Mutating a minibinder against a Paraburkholderia Roadblock/LAMTOR2 protein

A glutamate at the very end of the target chain marked one edge of our binding site. Beside it lay a small patch of leucine, alanine and threonine, bordered by more acidic side chains. The target was a Roadblock/LAMTOR2 domain-containing protein from Paraburkholderia, and its partner was a helical minibinder of 78 residues.

Target sequence: MTDDHNLAGDRAEQVPESLQTLAAYLERSLDAATSVVMMRHTTEVCTVYLGDPEGSREDLKQIGAISASLANGVLESTSSGVNLMQIRGQAYRFARSFTQVDGMAAVVFSTE

Starting binder: MNREEVEEYAKRLFESYREKLKAELREKAPSLSEREIERIVKHWAYLFKLYLRKSGAKTREAVKRLLKEFLRERLARV

All the structures and binding outcomes here were computational estimates, and none was measured.

At the start, the binder's second helix made most of the contacts. Its His43 and Tyr46 lay on the central patch, while Arg39, Lys49 and Arg53 paired with acidic target residues. Arg3 reached in from the first helix, and Arg74 and Arg77 from the third. Each variant was made from the best design so far, which we'll call the parent.

Variant 1. The mutations p.Arg3Ala/p.Tyr46Ala were predicted to render the binder far less sticky toward the target. Arg3 had formed a salt bridge with the target's Glu54. Tyr46 had rested against the target's Ala33, Thr34, Ser35 and Asp52, hydrogen-bonding to Ser35. Alanine offered neither charge nor ring, and no reliable binding arrangement emerged. Either loss could have been responsible, and the starting design stayed the parent.

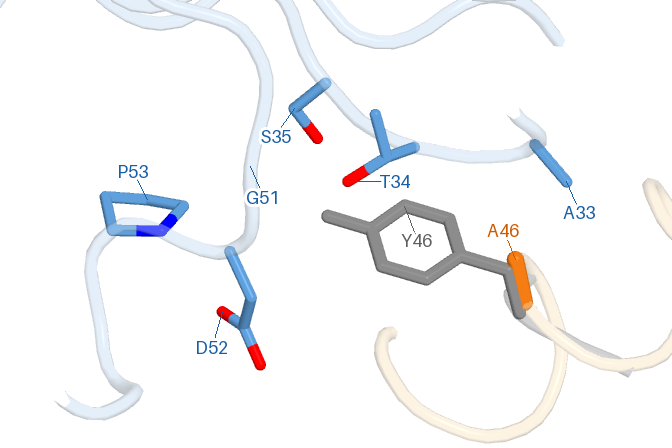
Binder mutation p.Tyr46Ala overlaid on the parent's pose, with the old side chain gray, the new one orange, and target residues including Ala33, Ser35 and Asp52 blue. Each close-up shows one of several predicted models, with close polar atoms joined by dashes; the text follows the consensus of the predictions, so the two can differ.

Variant 2. As for p.Ser16Glu/p.His43Met, this binder was modelled to bind far more tightly. His43 had touched the target's Leu30 and Thr111 and hydrogen-bonded to the latter. Methionine gave up the hydrogen bonding, kept both neighbours and added the target's Ala33, while binder Leu47 eased away from target Glu112. A flexible, nonpolar chain plausibly suited this patch better. Position 16, in the first helix, had no lasting contact before or after, though its share could not be separated. Both mutations were carried forward.

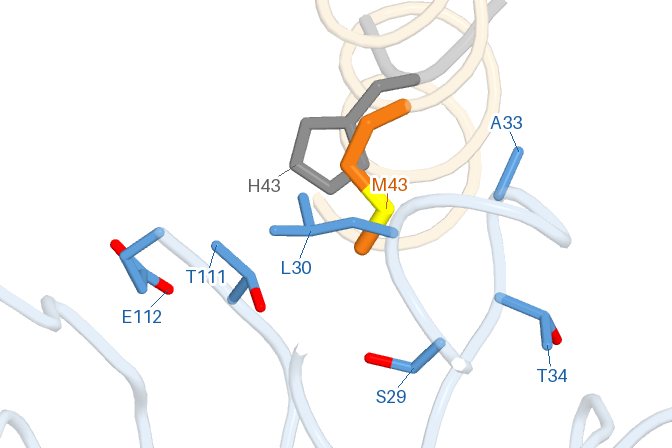
Binder mutation p.His43Met beside target Leu30, Ala33 and Thr111.

Variant 3. In this binder, p.Met43Arg/p.Leu50Lys sharply reduced predicted binding. Arginine brought a charge to Met43's largely nonpolar seat, and lysine replaced a second-helix leucine that had only grazed the target's Ser35 and Ser110. The complex could not be modelled with confidence, perhaps because stripping water from charged groups is costly. The parent stood.

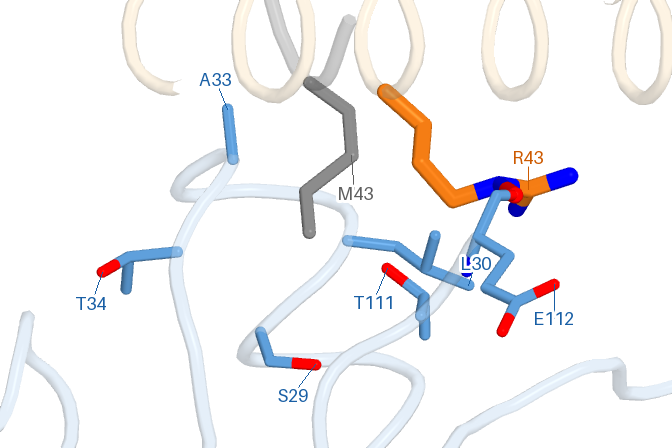
Binder mutation p.Met43Arg with target Leu30, Ala33 and Thr111.

Variant 4. The pair p.Leu47Ala/p.Lys49Glu was flagged for a possible large loss of predicted affinity. Leu47 had brushed the target's Ser110, Thr111 and Glu112, and Lys49 had formed a salt bridge with the target's Asp52. The variant found no convincing placement and was dropped. Setting an acid opposite an acid seemed the likelier cause, although the shortened leucine may have contributed.

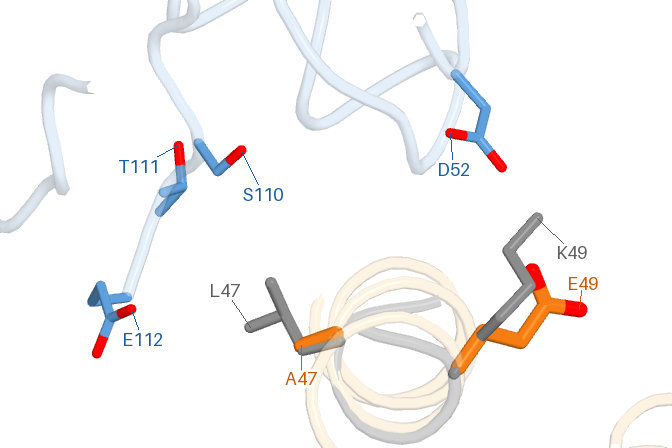
Binder mutations p.Leu47Ala/p.Lys49Glu overlaid on the parent's pose, near target Asp52, Ser110, Thr111 and Glu112.

Variant 5. Versus the parent, p.Met43Arg/p.Arg77Ser was computed to bind far worse. Arg43 still touched the target's Leu30 but lost Ala33 and Thr111. Arg77 had lain against the target's Arg93, despite their like charges, and hydrogen-bonded to the backbone of target Glu112; serine did neither. Binder Tyr46 also lost its packing against target Ser35 and Asp52, so the disturbance spread beyond the mutated positions. Neither mutation was kept.

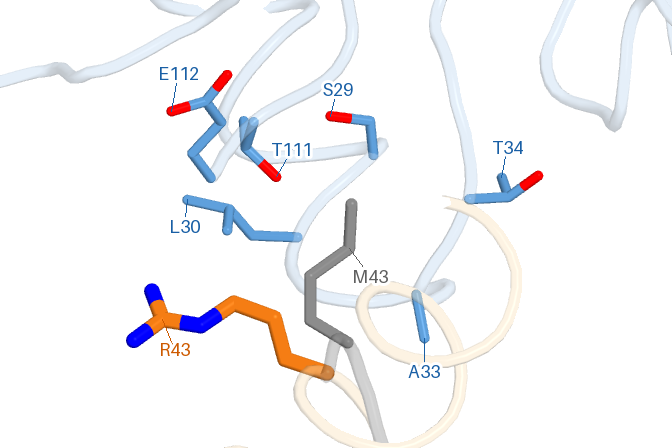
Binder mutation p.Met43Arg among target Leu30, Ala33, Thr34 and Thr111.

Variant 6. The binder with p.Arg39Lys/p.Arg53Tyr was expected to bind far less avidly than the parent. Arg39 had bridged to the target's Glu27 and Asp31, while Arg53 had paired with target Asp52 and leaned on Glu54. Lysine kept the charge without arginine's broad hydrogen-bonding head, and tyrosine removed the charge altogether. Weaker pairing with the acids was a reasonable guess, but there was no dependable structure to check. The parent remained.

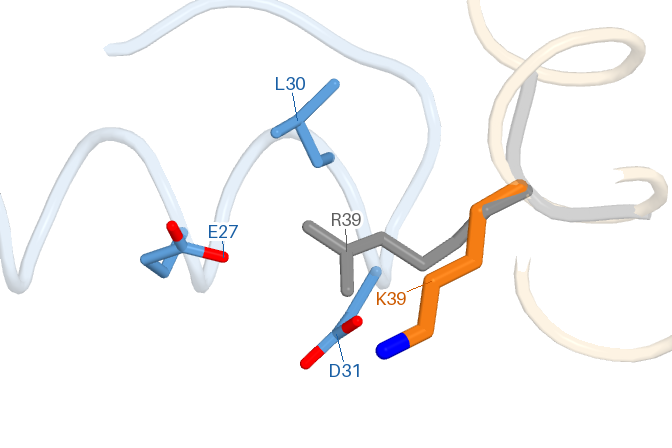
Binder mutation p.Arg39Lys overlaid on the parent's pose, near target Glu27, Leu30 and Asp31.

Variant 7. The mutations p.Ser31Gly/p.Arg77Glu left the binder less sticky in the prediction. Binder position 31, in a loop, had no regular contact in either form. Glutamate at 77 might have seemed a natural partner for the target's Arg93, yet it formed no lasting pair, and the hydrogen bond to target Glu112 vanished. Binder Met43 also slipped off target Thr111. Arginine's reach may have mattered more than charge matching, and the variant was set aside.

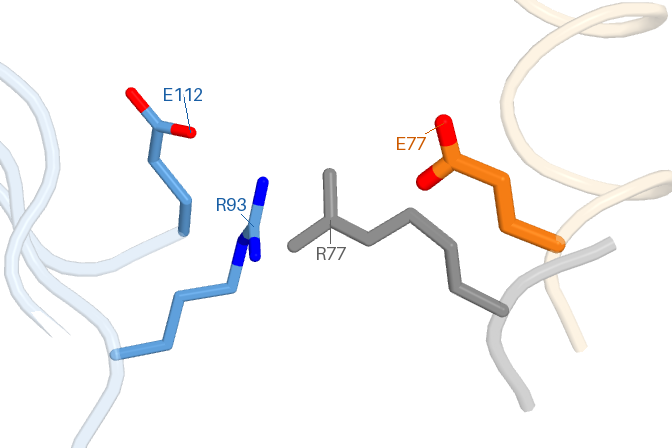
Binder mutation p.Arg77Glu with target Arg93 and Glu112.

Variant 8. Turning to p.Met43Arg/p.Tyr51Glu, the modelled binding was far looser. Met43's fit against the target's Leu30, Ala33 and Thr111 gave way to an uncertain complex. Binder Tyr51 had made no consistent target contact, though replacing it could have unsettled the fold. Arginine at 43 had now accompanied a large loss with three different companions, making it the common suspect. The parent was retained.

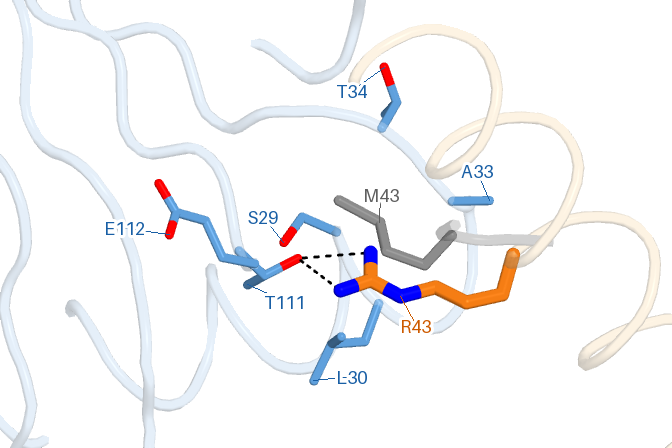
Binder mutation p.Met43Arg near target Ser29, Leu30, Ala33 and Thr111.

Variant 9. In this binder, p.Glu4Arg/p.Leu47Asn greatly boosted predicted binding. Where Leu47 had only skimmed the end of the target chain, asparagine hydrogen-bonded to the backbone of target Thr111. A short amide probably suited that exposed backbone better than a loosely seated hydrocarbon. Position 4, in the first helix, held no contact either way, but its new positive charge might have helped at a distance from this acidic site. Both mutations entered the new parent.

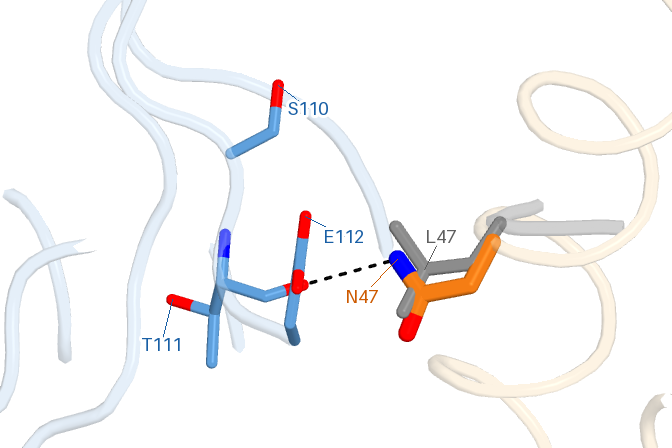
Binder mutation p.Leu47Asn beside target Ser110, Thr111 and Glu112.

Variant 10. The pair p.Arg3Glu/p.Ala76Ser was flagged as possibly neutral for predicted affinity. Arg3's salt bridge with the target's Glu54 became a close approach of like charges, while position 76, in the third helix, stayed out of the interface. That suggested the bridge contributed little. The parent was unchanged.

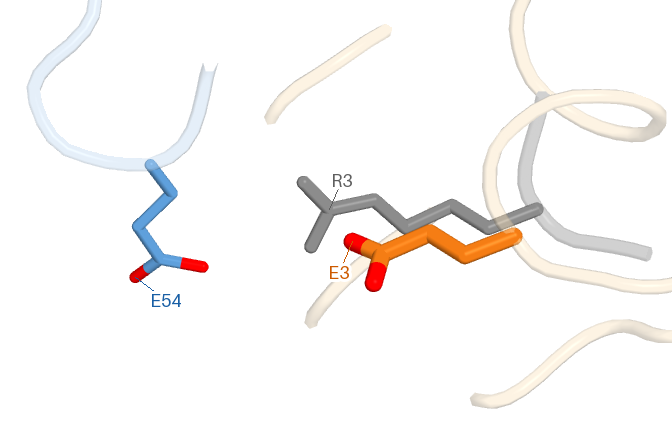
Binder mutation p.Arg3Glu with target Glu54.

Variant 11. Against the parent, p.Tyr46Thr/p.Arg53Glu was predicted to bind far worse. Threonine was presumably too small to cover the surface Tyr46 had occupied, across the target's Ala33, Thr34, Ser35 and Asp52. Glutamate at 53 put a negative charge where arginine had met target Asp52 and Glu54. Either could explain why no trustworthy complex appeared, and neither was kept.

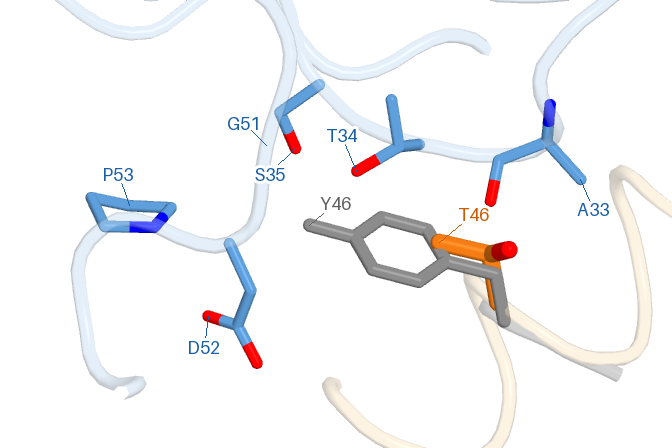
Binder mutation p.Tyr46Thr overlaid on the parent's pose, near target Ala33, Thr34, Ser35 and Asp52.

Variant 12. With p.Met43Tyr/p.Arg77Gln, the binder was expected to hold the target far less avidly. Tyrosine kept methionine's neighbours, added the target's Thr34, and hydrogen-bonded to the backbone of target Thr34 and Thr111, so its contacts did not explain the loss. Meanwhile Gln77 let go of target Arg93 and Glu112, and binder Arg74 also left Glu112. The third helix's lost grip, perhaps with strain from the bulky ring, may have outweighed the new bonds. The parent stood.

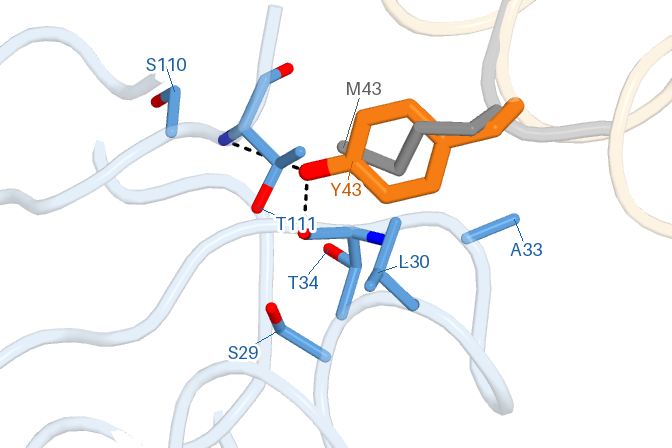
Binder mutation p.Met43Tyr among target Leu30, Ala33, Thr34 and Thr111.

Variant 13. The mutations p.Arg39Lys/p.Arg53Asn rendered the modelled binder far less sticky. Lys39 kept the salt bridge to the target's Asp31 but lost Glu27 and the packing that Arg39 made against Leu30 in this parent. Asn53 no longer engaged target Asp52 or Glu54. Both ends of the second helix's contact stretch seemed weakened, in unknown proportions, and the variant was dropped.

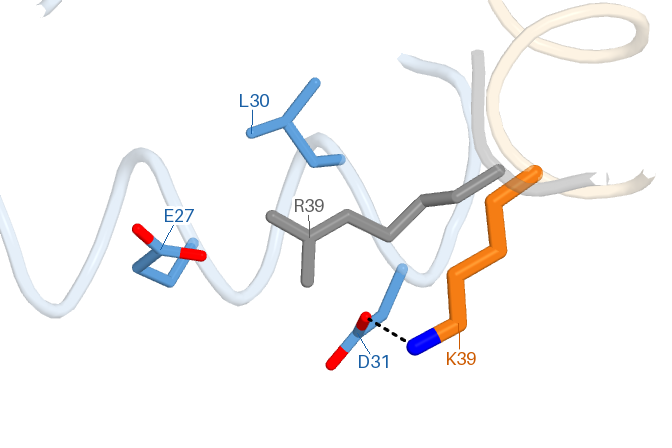
Binder mutation p.Arg39Lys beside target Glu27, Leu30 and Asp31.

Variant 14. As for p.Arg39Tyr/p.Tyr46Pro, the computed binding was far looser. Tyrosine could not reproduce Arg39's salt bridges to the target's Glu27 and Asp31. Proline removed Tyr46's ring and its hydrogen bond to target Ser35, and, lacking a backbone amide hydrogen, may have distorted the helix. The binder's placement became uncertain, and the parent remained.

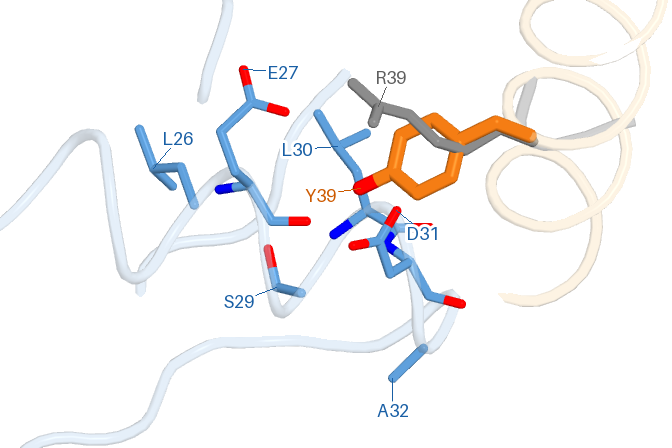
Binder mutation p.Arg39Tyr overlaid on the parent's pose, near target Glu27, Leu30 and Asp31.

Variant 15. In this binder, p.Arg3Glu/p.Glu38Arg did not appreciably alter predicted binding. Position 3 again traded its salt bridge for a like-charge encounter with the target's Glu54, and position 38, in the second helix, made no persistent contact before or after. Binder Arg53 picked up a salt bridge to that same glutamate, which may have compensated. Neither mutation was carried forward.

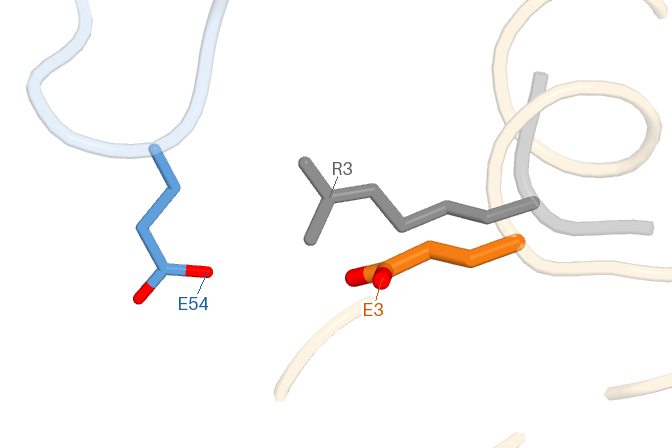
Binder mutation p.Arg3Glu near target Glu54.

Variant 16. The pair p.Arg3His/p.Arg77Leu was flagged for a possible loss of predicted affinity. His3 lost touch with the target's Glu54, Leu77 lost target Arg93 and Glu112, and binder Arg74 came away from Glu112 too. Since position 3 had tolerated even charge reversal, the third helix was the likelier source of the loss. The parent was retained.

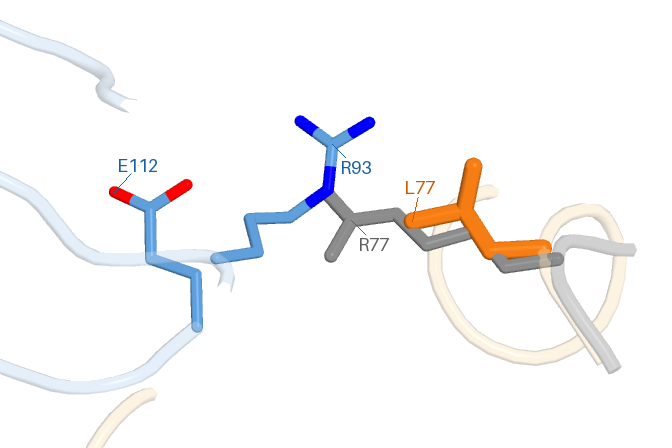
Binder mutation p.Arg77Leu with target Arg93 and Glu112.

Variant 17. Versus the parent, p.Arg3Tyr/p.Leu50Trp was computed to bind worse. Tyr3 gave up the salt bridge to the target's Glu54. Leu50 had scarcely reached target Ser110, whereas tryptophan lay against target Pro53 and Glu54. That added contact did not explain the decline, though a large ring might have fitted awkwardly by this acidic loop. Neither mutation was kept.

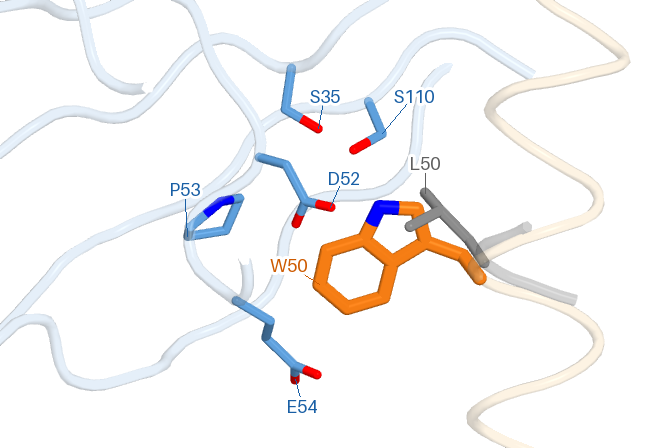
Binder mutation p.Leu50Trp among target Asp52, Pro53, Glu54 and Ser110.

The best design overall was variant 9, carrying p.Glu4Arg/p.Ser16Glu/p.His43Met/p.Leu47Asn. Its interface was modelled with confidence, and it was predicted to bind far better than the start.

Final binder: MNRREVEEYAKRLFEEYREKLKAELREKAPSLSEREIERIVKMWAYNFKLYLRKSGAKTREAVKRLLKEFLRERLARV

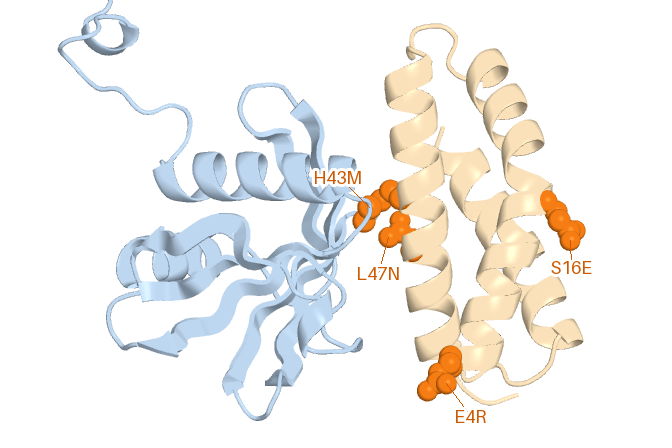
The whole final complex, with the target pale blue, the binder pale orange, and side chains that differ from the start as orange spheres.

So what did this target want? At the centre, the predictions favored a flexible, nonpolar methionine at binder position 43 against target Leu30, Ala33 and Thr111, a tyrosine at 46 over target Ala33 to Ser35, and a small amide at 47 for the backbone of target Thr111. Around these they favored positive charge: Arg39 facing target Glu27 and Asp31, and Lys49 and Arg53 facing target Asp52. On the third helix, they favored keeping Arg74 and Arg77 against the target's terminal Glu112, whereas binder position 3 appeared forgiving.

The predictions went against variants with arginine or tyrosine at binder position 43, no aromatic ring at 46, an acid at 49, lysine or tryptophan at 50, or any tested replacement for arginine at 39, 53 or 77. Because the mutations always came in pairs, each of these preferences remained an inference.